# A nanobody against a FAD synthase middle domain-containing protein

The starting design is a 126-residue nanobody that sits with CDR2 and CDR3 against a helical face of its target, a FAD synthase middle domain-containing protein from a Chloroflexota bacterium. Nothing here is measured: the structures and the effects on binding are all computed.

Target sequence: MYDYLEKGQVVHSSSFDIMVGESFFAKELEQIQNKFLDVDIGSYPFSRDEKYGATLVIRSTNEKNLGVCENLVKQMISETNHE

Starting nanobody: QVQLQESGGGLVQAGGSLRLSCAASERISENYSMGWFRQGPGKEREFAAAISLILDTPYYADSVKGRFTISRDNDKNTVYLQMNSLKPDDTAVYYCAATRANFRFLVRNARKYEYWGQGTQVTVSS

Backbone model:
């Protein structure tokens, strides 16, 4: 997690790796994103160690909503460890 | 602590409808989901439906999908389960419960639920 400036505002950023393809979480990620209009969630696919996944990057100027969103993203990742 | 109270159970003929209510004694954080489980005679308790309050998203067991609808009152700590096209196999004690889980597979896991109601009997005759 790190902060940066954009137009003089502090933007808070946090990232999480998920080791499944986007099809396994796209619907859940959309549900989260639709509830937090002031939080941006980016998904960046990768391939490493013969496995595919995505880095999920969460950004907001609203620290409270970022925290709630992080908790939901962590639950989503935990869910994908289940069939 | 938080107490959950079910109501609306009873005897109904197959094909009929019932609406269950679950009232909480205290306000439950929107970070919670509310769920319904049921236990039929000689059967294990099974998931029926849940709604994530923060995501405003309902989830259903395959056995009730299309017949049951879960909803919430926007002004109250109350969740409803509308049960249509009832079948004898729907006969069970229905329990309301609350969990911090918000996603499809997690909300089906009874071990994730922190608060439970006492149950209300639903009996569907043929």

Numbering runs sequentially along each chain and follows no antibody scheme. In CDR2, I54 rests on target F36 and L72, L55 lies against I32, and T57 hydrogen-bonds to Q31. In CDR3, F103 reaches across target E28, I32, L72, Q75, M76 and E79, while the loop around it makes backbone hydrogen bonds with Q75 and E79. Each step makes one replacement in the parent, the best nanobody so far.

## Step 1: R100T

R100 in CDR3 makes a backbone hydrogen bond with target Q75. Set against the parent, R100T is predicted to be equivalent, so arginine stays. Threonine keeps the same bond, which suggests that the long, charged side chain adds little here.

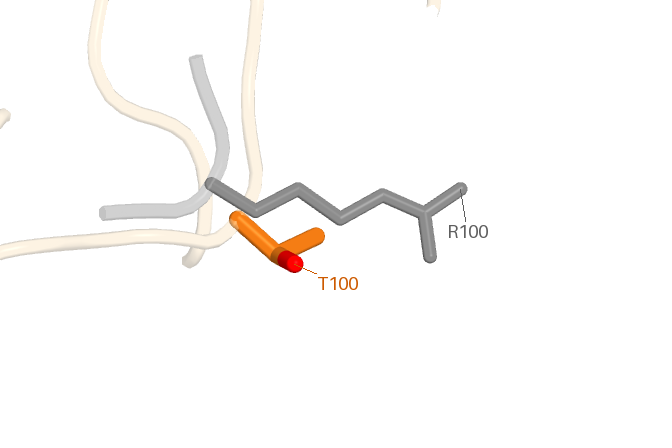
R100T with the old side chain gray and the new one orange; target residues, blue in the close-ups, are too distant to be drawn here. Only one of the repeated predictions is pictured each time, with dashes for its possible hydrogen bonds; the text follows the consensus of the predictions, so the two can differ.

## Step 2: L106V

L106 in CDR3 leans on target Q75 and has a backbone hydrogen bond with E79. The L106V variant is predicted to bind far more avidly than the parent, and it becomes the new parent.

Valine keeps the bond and now rests against E79. Binder N102 and F103 gain backbone bonds with E79, and L55 reaches target L72. Lost are the I54 contact with target F36, the T57 bond to Q31 and the N102 backbone bond with Q75. The shorter, beta-branched side chain may let the loop settle around E79.

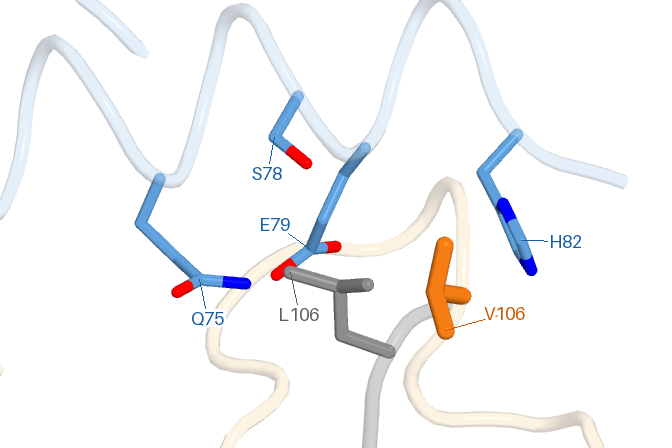
L106V beside target Q75, S78, E79 and H82.

## Step 3: F103W

The F103 ring in CDR3 lies among target E28, I32, Q75, M76 and E79, and tryptophan enlarges it. F103W versus the parent is predicted to be far weaker. No reliable pose emerges, so I can only infer that the double ring is too big for this space.

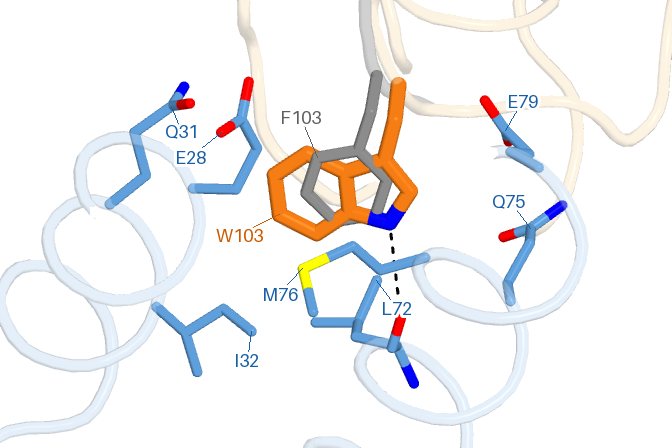
F103W among target E28, I32, Q75, M76 and E79.

## Step 4: L55D

L55 in CDR2 touches target I32 and L72, and aspartate puts a short acid in its place. Relative to the parent, L55D is computed to be much worse. The nanobody cannot be placed with confidence. A carboxylate would probably give up water beside these hydrophobic residues and get little back.

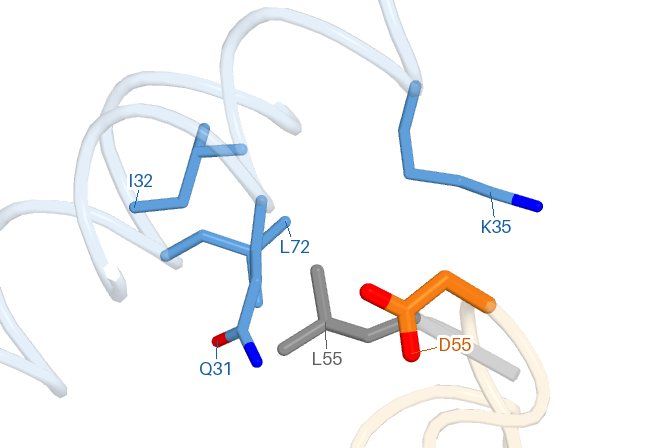
L55D laid onto the parent's pose, with target Q31, I32, K35 and L72.

## Step 5: L55R

The same leucine, against target I32 and L72, now becomes a long, basic arginine. The L55R variant is expected to bind far less avidly than the parent. Its pose is also uncertain. With both charges disfavored, the site seems to prefer a nonpolar side chain.

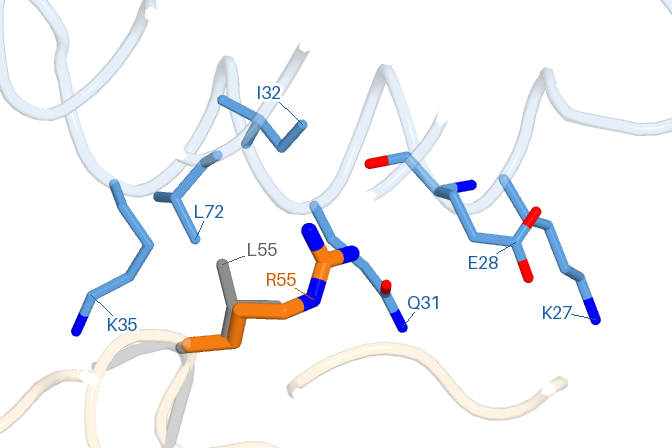
L55R laid onto the parent's pose, with target K27, E28, Q31, I32, K35 and L72.

## Step 6: T57V

T57 in CDR2 only grazes target Q31 in this parent, and valine exchanges its hydroxyl for a methyl. Against the parent, T57V is predicted to be stronger, and it is carried forward with L106V.

V57 sits against Q31, and binder N102 gains both packing and a hydrogen bond with target Q75. The hydroxyl has had no bond to Q31 since step 2, so a nonpolar group of similar size plausibly makes better use of the spot.

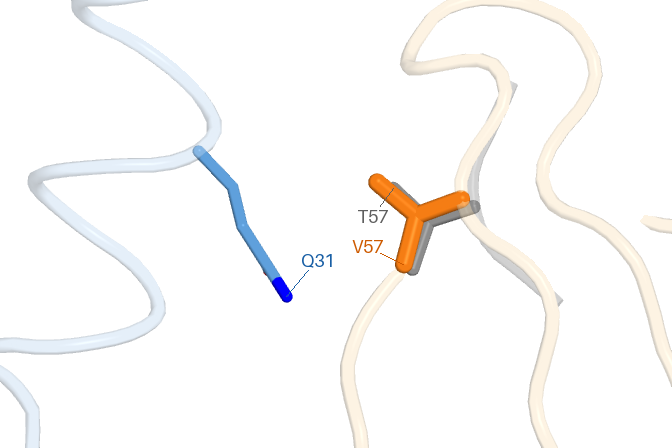
T57V next to target Q31.

## Step 7: N102G

N102 in CDR3 lies on target Q75, hydrogen-bonds to it and has a backbone bond with E79. Glycine removes the side chain. Compared with the parent, N102G is computed to be far worse.

G102 scarcely reaches either residue. Binder R100 loses its bond with Q75, and R104 and F105 leave target E28. New contacts from I54, L55 and F105 to target F36, K35 and E79, respectively, do not compensate. Lost packing and a more flexible loop probably both contribute.

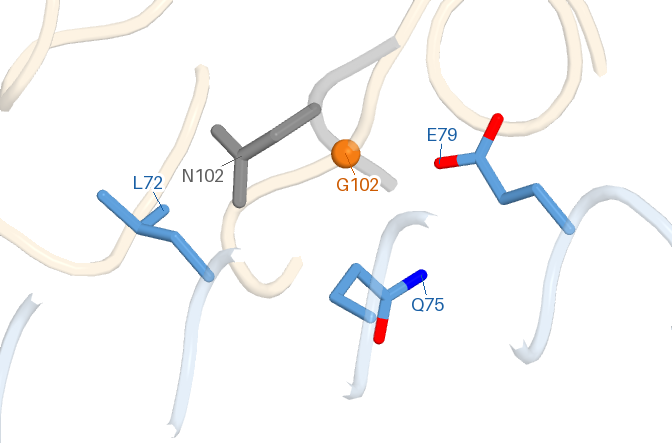
N102G with target L72, Q75 and E79.

## Step 8: F103P

Besides spanning target E28, I32, Q75 and M76, F103 touches E79 and makes a backbone bond with it. The F103P variant is expected to bind much less avidly than the parent. There is no trustworthy pose to inspect, but proline lacks both the aromatic ring and the backbone NH, and either loss could matter.

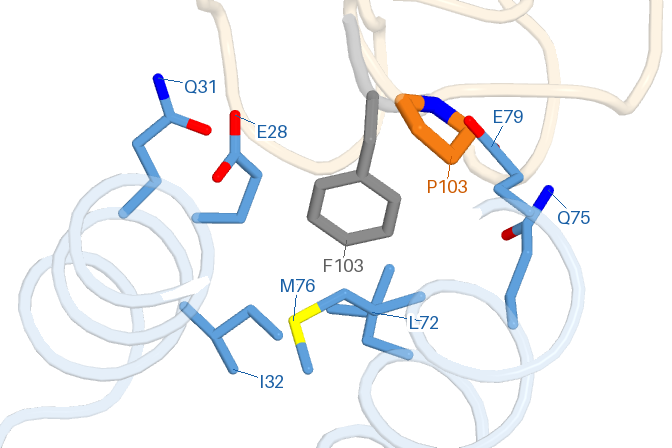
F103P laid onto the parent's pose, with target E28, I32, Q75, M76 and E79.

## Step 9: F105M

F105 in CDR3 now covers target F24, F25, E28, E79 and T80. Methionine is also hydrophobic, but slim and flexible. F105M versus the parent is predicted to be far weaker. M105 keeps E28, E79 and T80 but misses both phenylalanines, which suggests that packing between aromatic rings matters here.

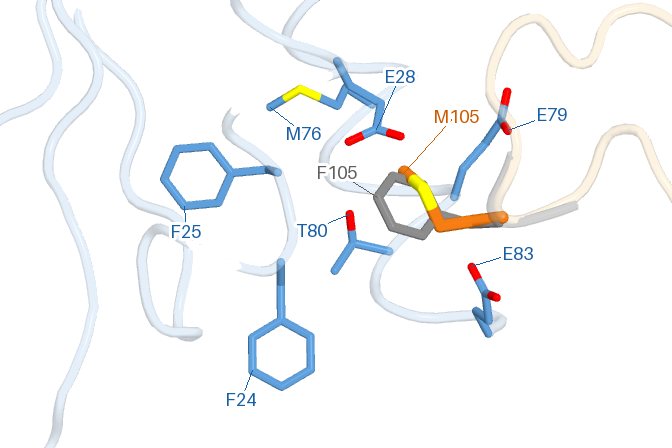
F105M near target F24, F25, E28, E79 and T80.

## Step 10: I54L

I54 in CDR2 rests on target L72 and has a backbone hydrogen bond with K35. Leucine moves the branch one carbon outward. Set against the parent, I54L is computed to be much worse. Both contacts persist, so they do not explain the result; beta branching may help shape the loop.

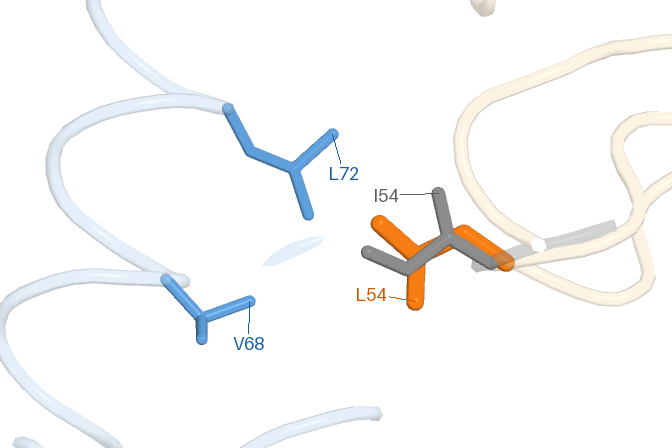
I54L beside target V68 and L72.

## Step 11: L55P

L55, which touches target I32 in this parent, becomes proline. The L55P variant is expected to bind far less avidly than the parent. It has no well-defined placement. Being nonpolar seems insufficient here, perhaps because proline has little reach and constrains the CDR2 backbone.

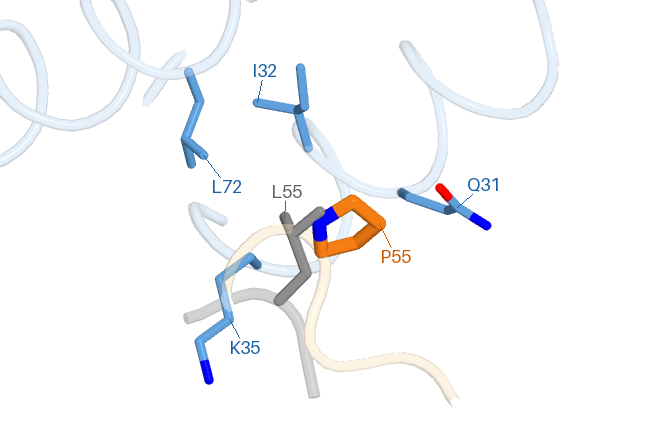
L55P laid onto the parent's pose, with target Q31, I32, K35 and L72.

## Step 12: I54Y

Tyrosine puts a phenol ring where I54 meets target L72 and bonds with K35. Against the parent, I54Y is predicted to be much weaker. No dependable pose results. Taken with leucine, this suggests a position sensitive to both size and shape.

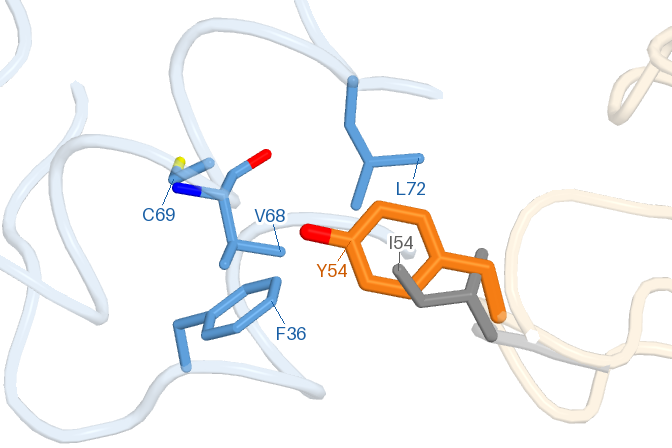
I54Y laid onto the parent's pose, with target F36, V68, C69 and L72.

## Step 13: F103V

A small, branched valine replaces the F103 ring among target E28, I32, Q75, M76 and E79. Relative to the parent, F103V is computed to be far worse. The complex is too uncertain to read, but valine is presumably too short to bridge these residues.

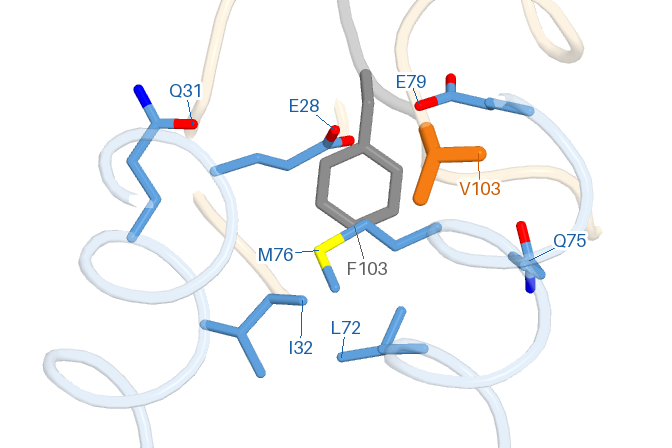
F103V among target E28, I32, Q75, M76 and E79.

## Step 14: N102L

N102 rests on target Q75 and hydrogen-bonds with Q75 and E79. Leucine has a similar outline without the amide. The N102L variant is predicted to bind more avidly than the parent, and the replacement joins L106V and T57V.

L102 keeps the Q75 packing and the backbone bond with E79 but gives up the bond to Q75, while binder L55 comes off target I32. Read alongside glycine, this suggests that covering Q75 counts for more than hydrogen-bonding to it.

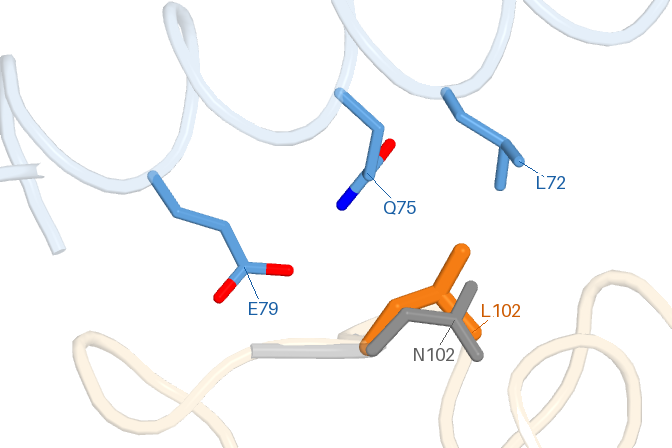
N102L with target L72, Q75 and E79.

## Step 15: V57Q

V57 lies against target Q31, and glutamine is longer and polar. V57Q versus the parent is predicted to be equivalent, so valine stays. Q57 keeps the packing and adds a hydrogen bond to Q31. That bond may only repay the cost of shedding water, leaving packing as the useful feature the two share.

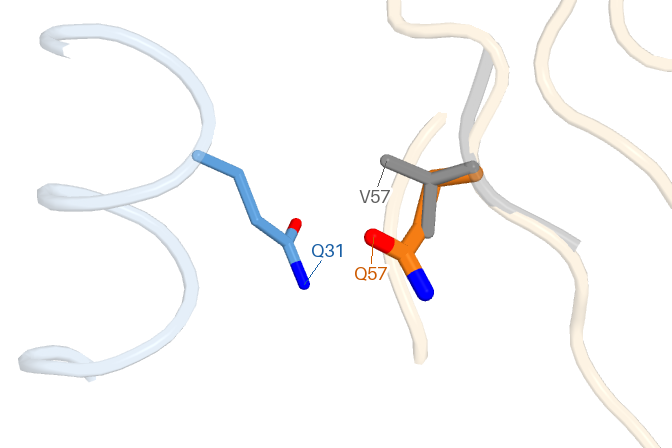
V57Q next to target Q31.

## Step 16: F105K

Lysine brings a positive charge to where F105 covers target F24, F25, E28, E79 and T80. Compared with the parent, F105K is computed to be worse.

K105 merely brushes E79, T80 and H82. Binder R104 loses its bond to the target F24 backbone, along with its packing and salt bridge with E28, although L55 regains I32. Despite the nearby acids, a ring seems to serve better, perhaps partly by holding R104 in place.

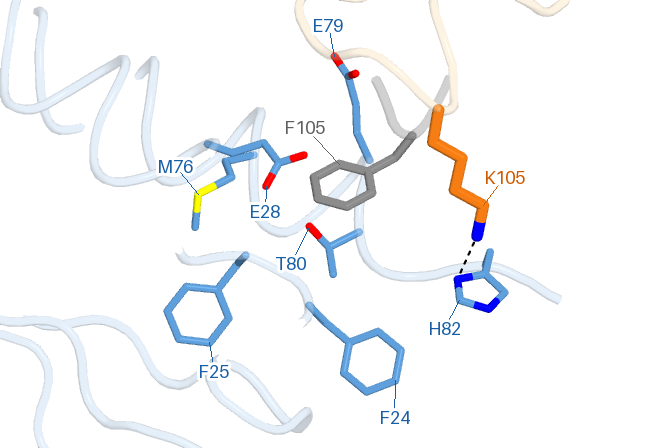
F105K near target F24, F25, E28, E79, T80 and H82.

## Step 17: V107H

V107 in CDR3 makes only glancing contact with target E79, and histidine is larger and more polar. The V107H variant is predicted to bind less avidly than the parent. H107 finds no lasting contact, and binder V106 loses its backbone bond with E79, though Y59 gains a bond to target Q31. Valine may act indirectly, by supporting the loop's shape.

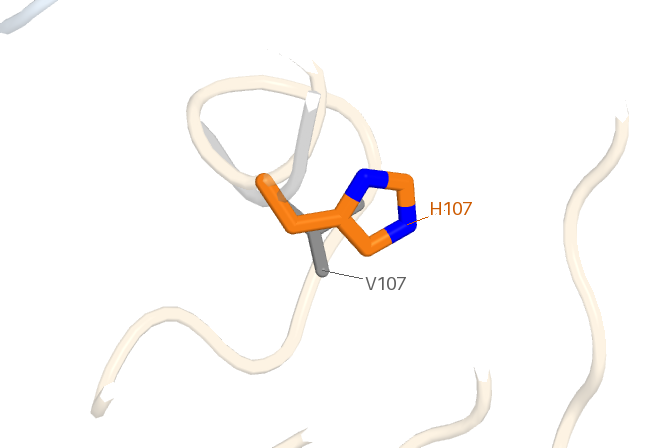
V107H, with no target residue near enough to be drawn.

## Step 18: F105M

Methionine again replaces F105, still against target F24, F25, E28, E79 and T80, but in a parent carrying L102. Against this parent, F105M is predicted to be weaker. M105 touches E28, E79 and E83, and binder V106 loses its bond with E79. As with the other replacements here, F24 and F25 are left behind, which is the likely common cause.

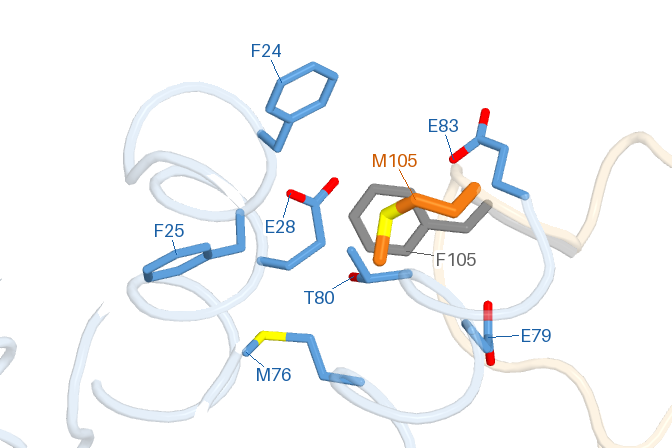
F105M near target F24, F25, E28, E79, T80 and E83.

## Step 19: F103Y

Tyrosine adds a hydroxyl to the F103 ring lying among target E28, I32, Q75, M76 and E79. Set against the parent, F103Y is computed to be worse. Y103 retains those contacts and hydrogen-bonds to the target L72 backbone, while binder L55 regains I32. The contacts alone do not explain the loss; burying the hydroxyl may cost more than its bond returns.

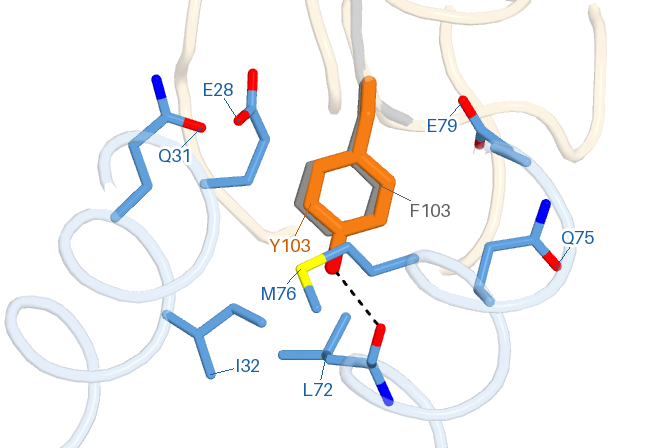
F103Y among target E28, I32, L72, Q75, M76 and E79.

## The design with T57V, N102L and L106V

The best design overall carries T57V, N102L and L106V. It is predicted to bind far better than the start, and its interface is modelled with confidence.

Final nanobody: QVQLQESGGGLVQAGGSLRLSCAASERISENYSMGWFRQGPGKEREFAAAISLILDVPYYADSVKGRFTISRDNDKNTVYLQMNSLKPDDTAVYYCAATRALFRFVVRNARKYEYWGQGTQVTVSS

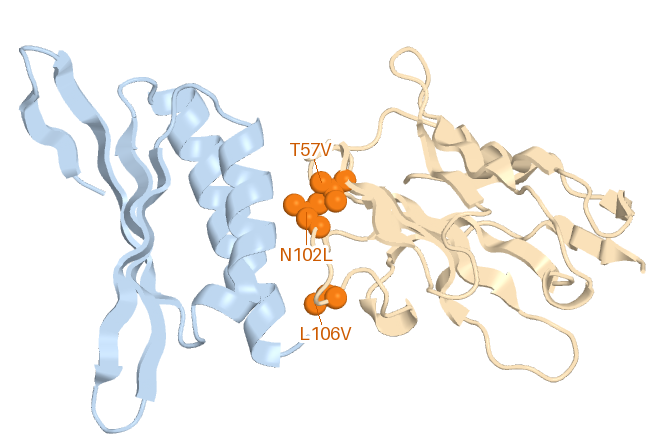
The whole final complex, with the target pale blue, the binder pale orange and the side chains of V57, L102 and V106 as orange spheres.

The predictions favor an interface carried by two phenylalanines in CDR3. Binder F103 spans target E28, I32, Q75, M76 and E79, while F105 meets F24 and F25. Between them, R104 forms a salt bridge with target E28, though no replacement tests it. Around these, the predictions favor leucine at 102 to cover target Q75, and compact valines at 106 and 107, which seem to support the loop's backbone bonds with E79. Position 100 accepts arginine or threonine.

In CDR2, they favor isoleucine at 54, leucine at 55 (tested only before its contact with target I32 fades), and a residue at 57 that lies against Q31, either valine or glutamine. They argue against charge or proline at 55, leucine or tyrosine at 54, glycine at 102, a resized or hydroxylated side chain at 103, and loss of the ring at 105. On this face, close nonpolar fit is predicted to do more than an added side-chain hydrogen bond.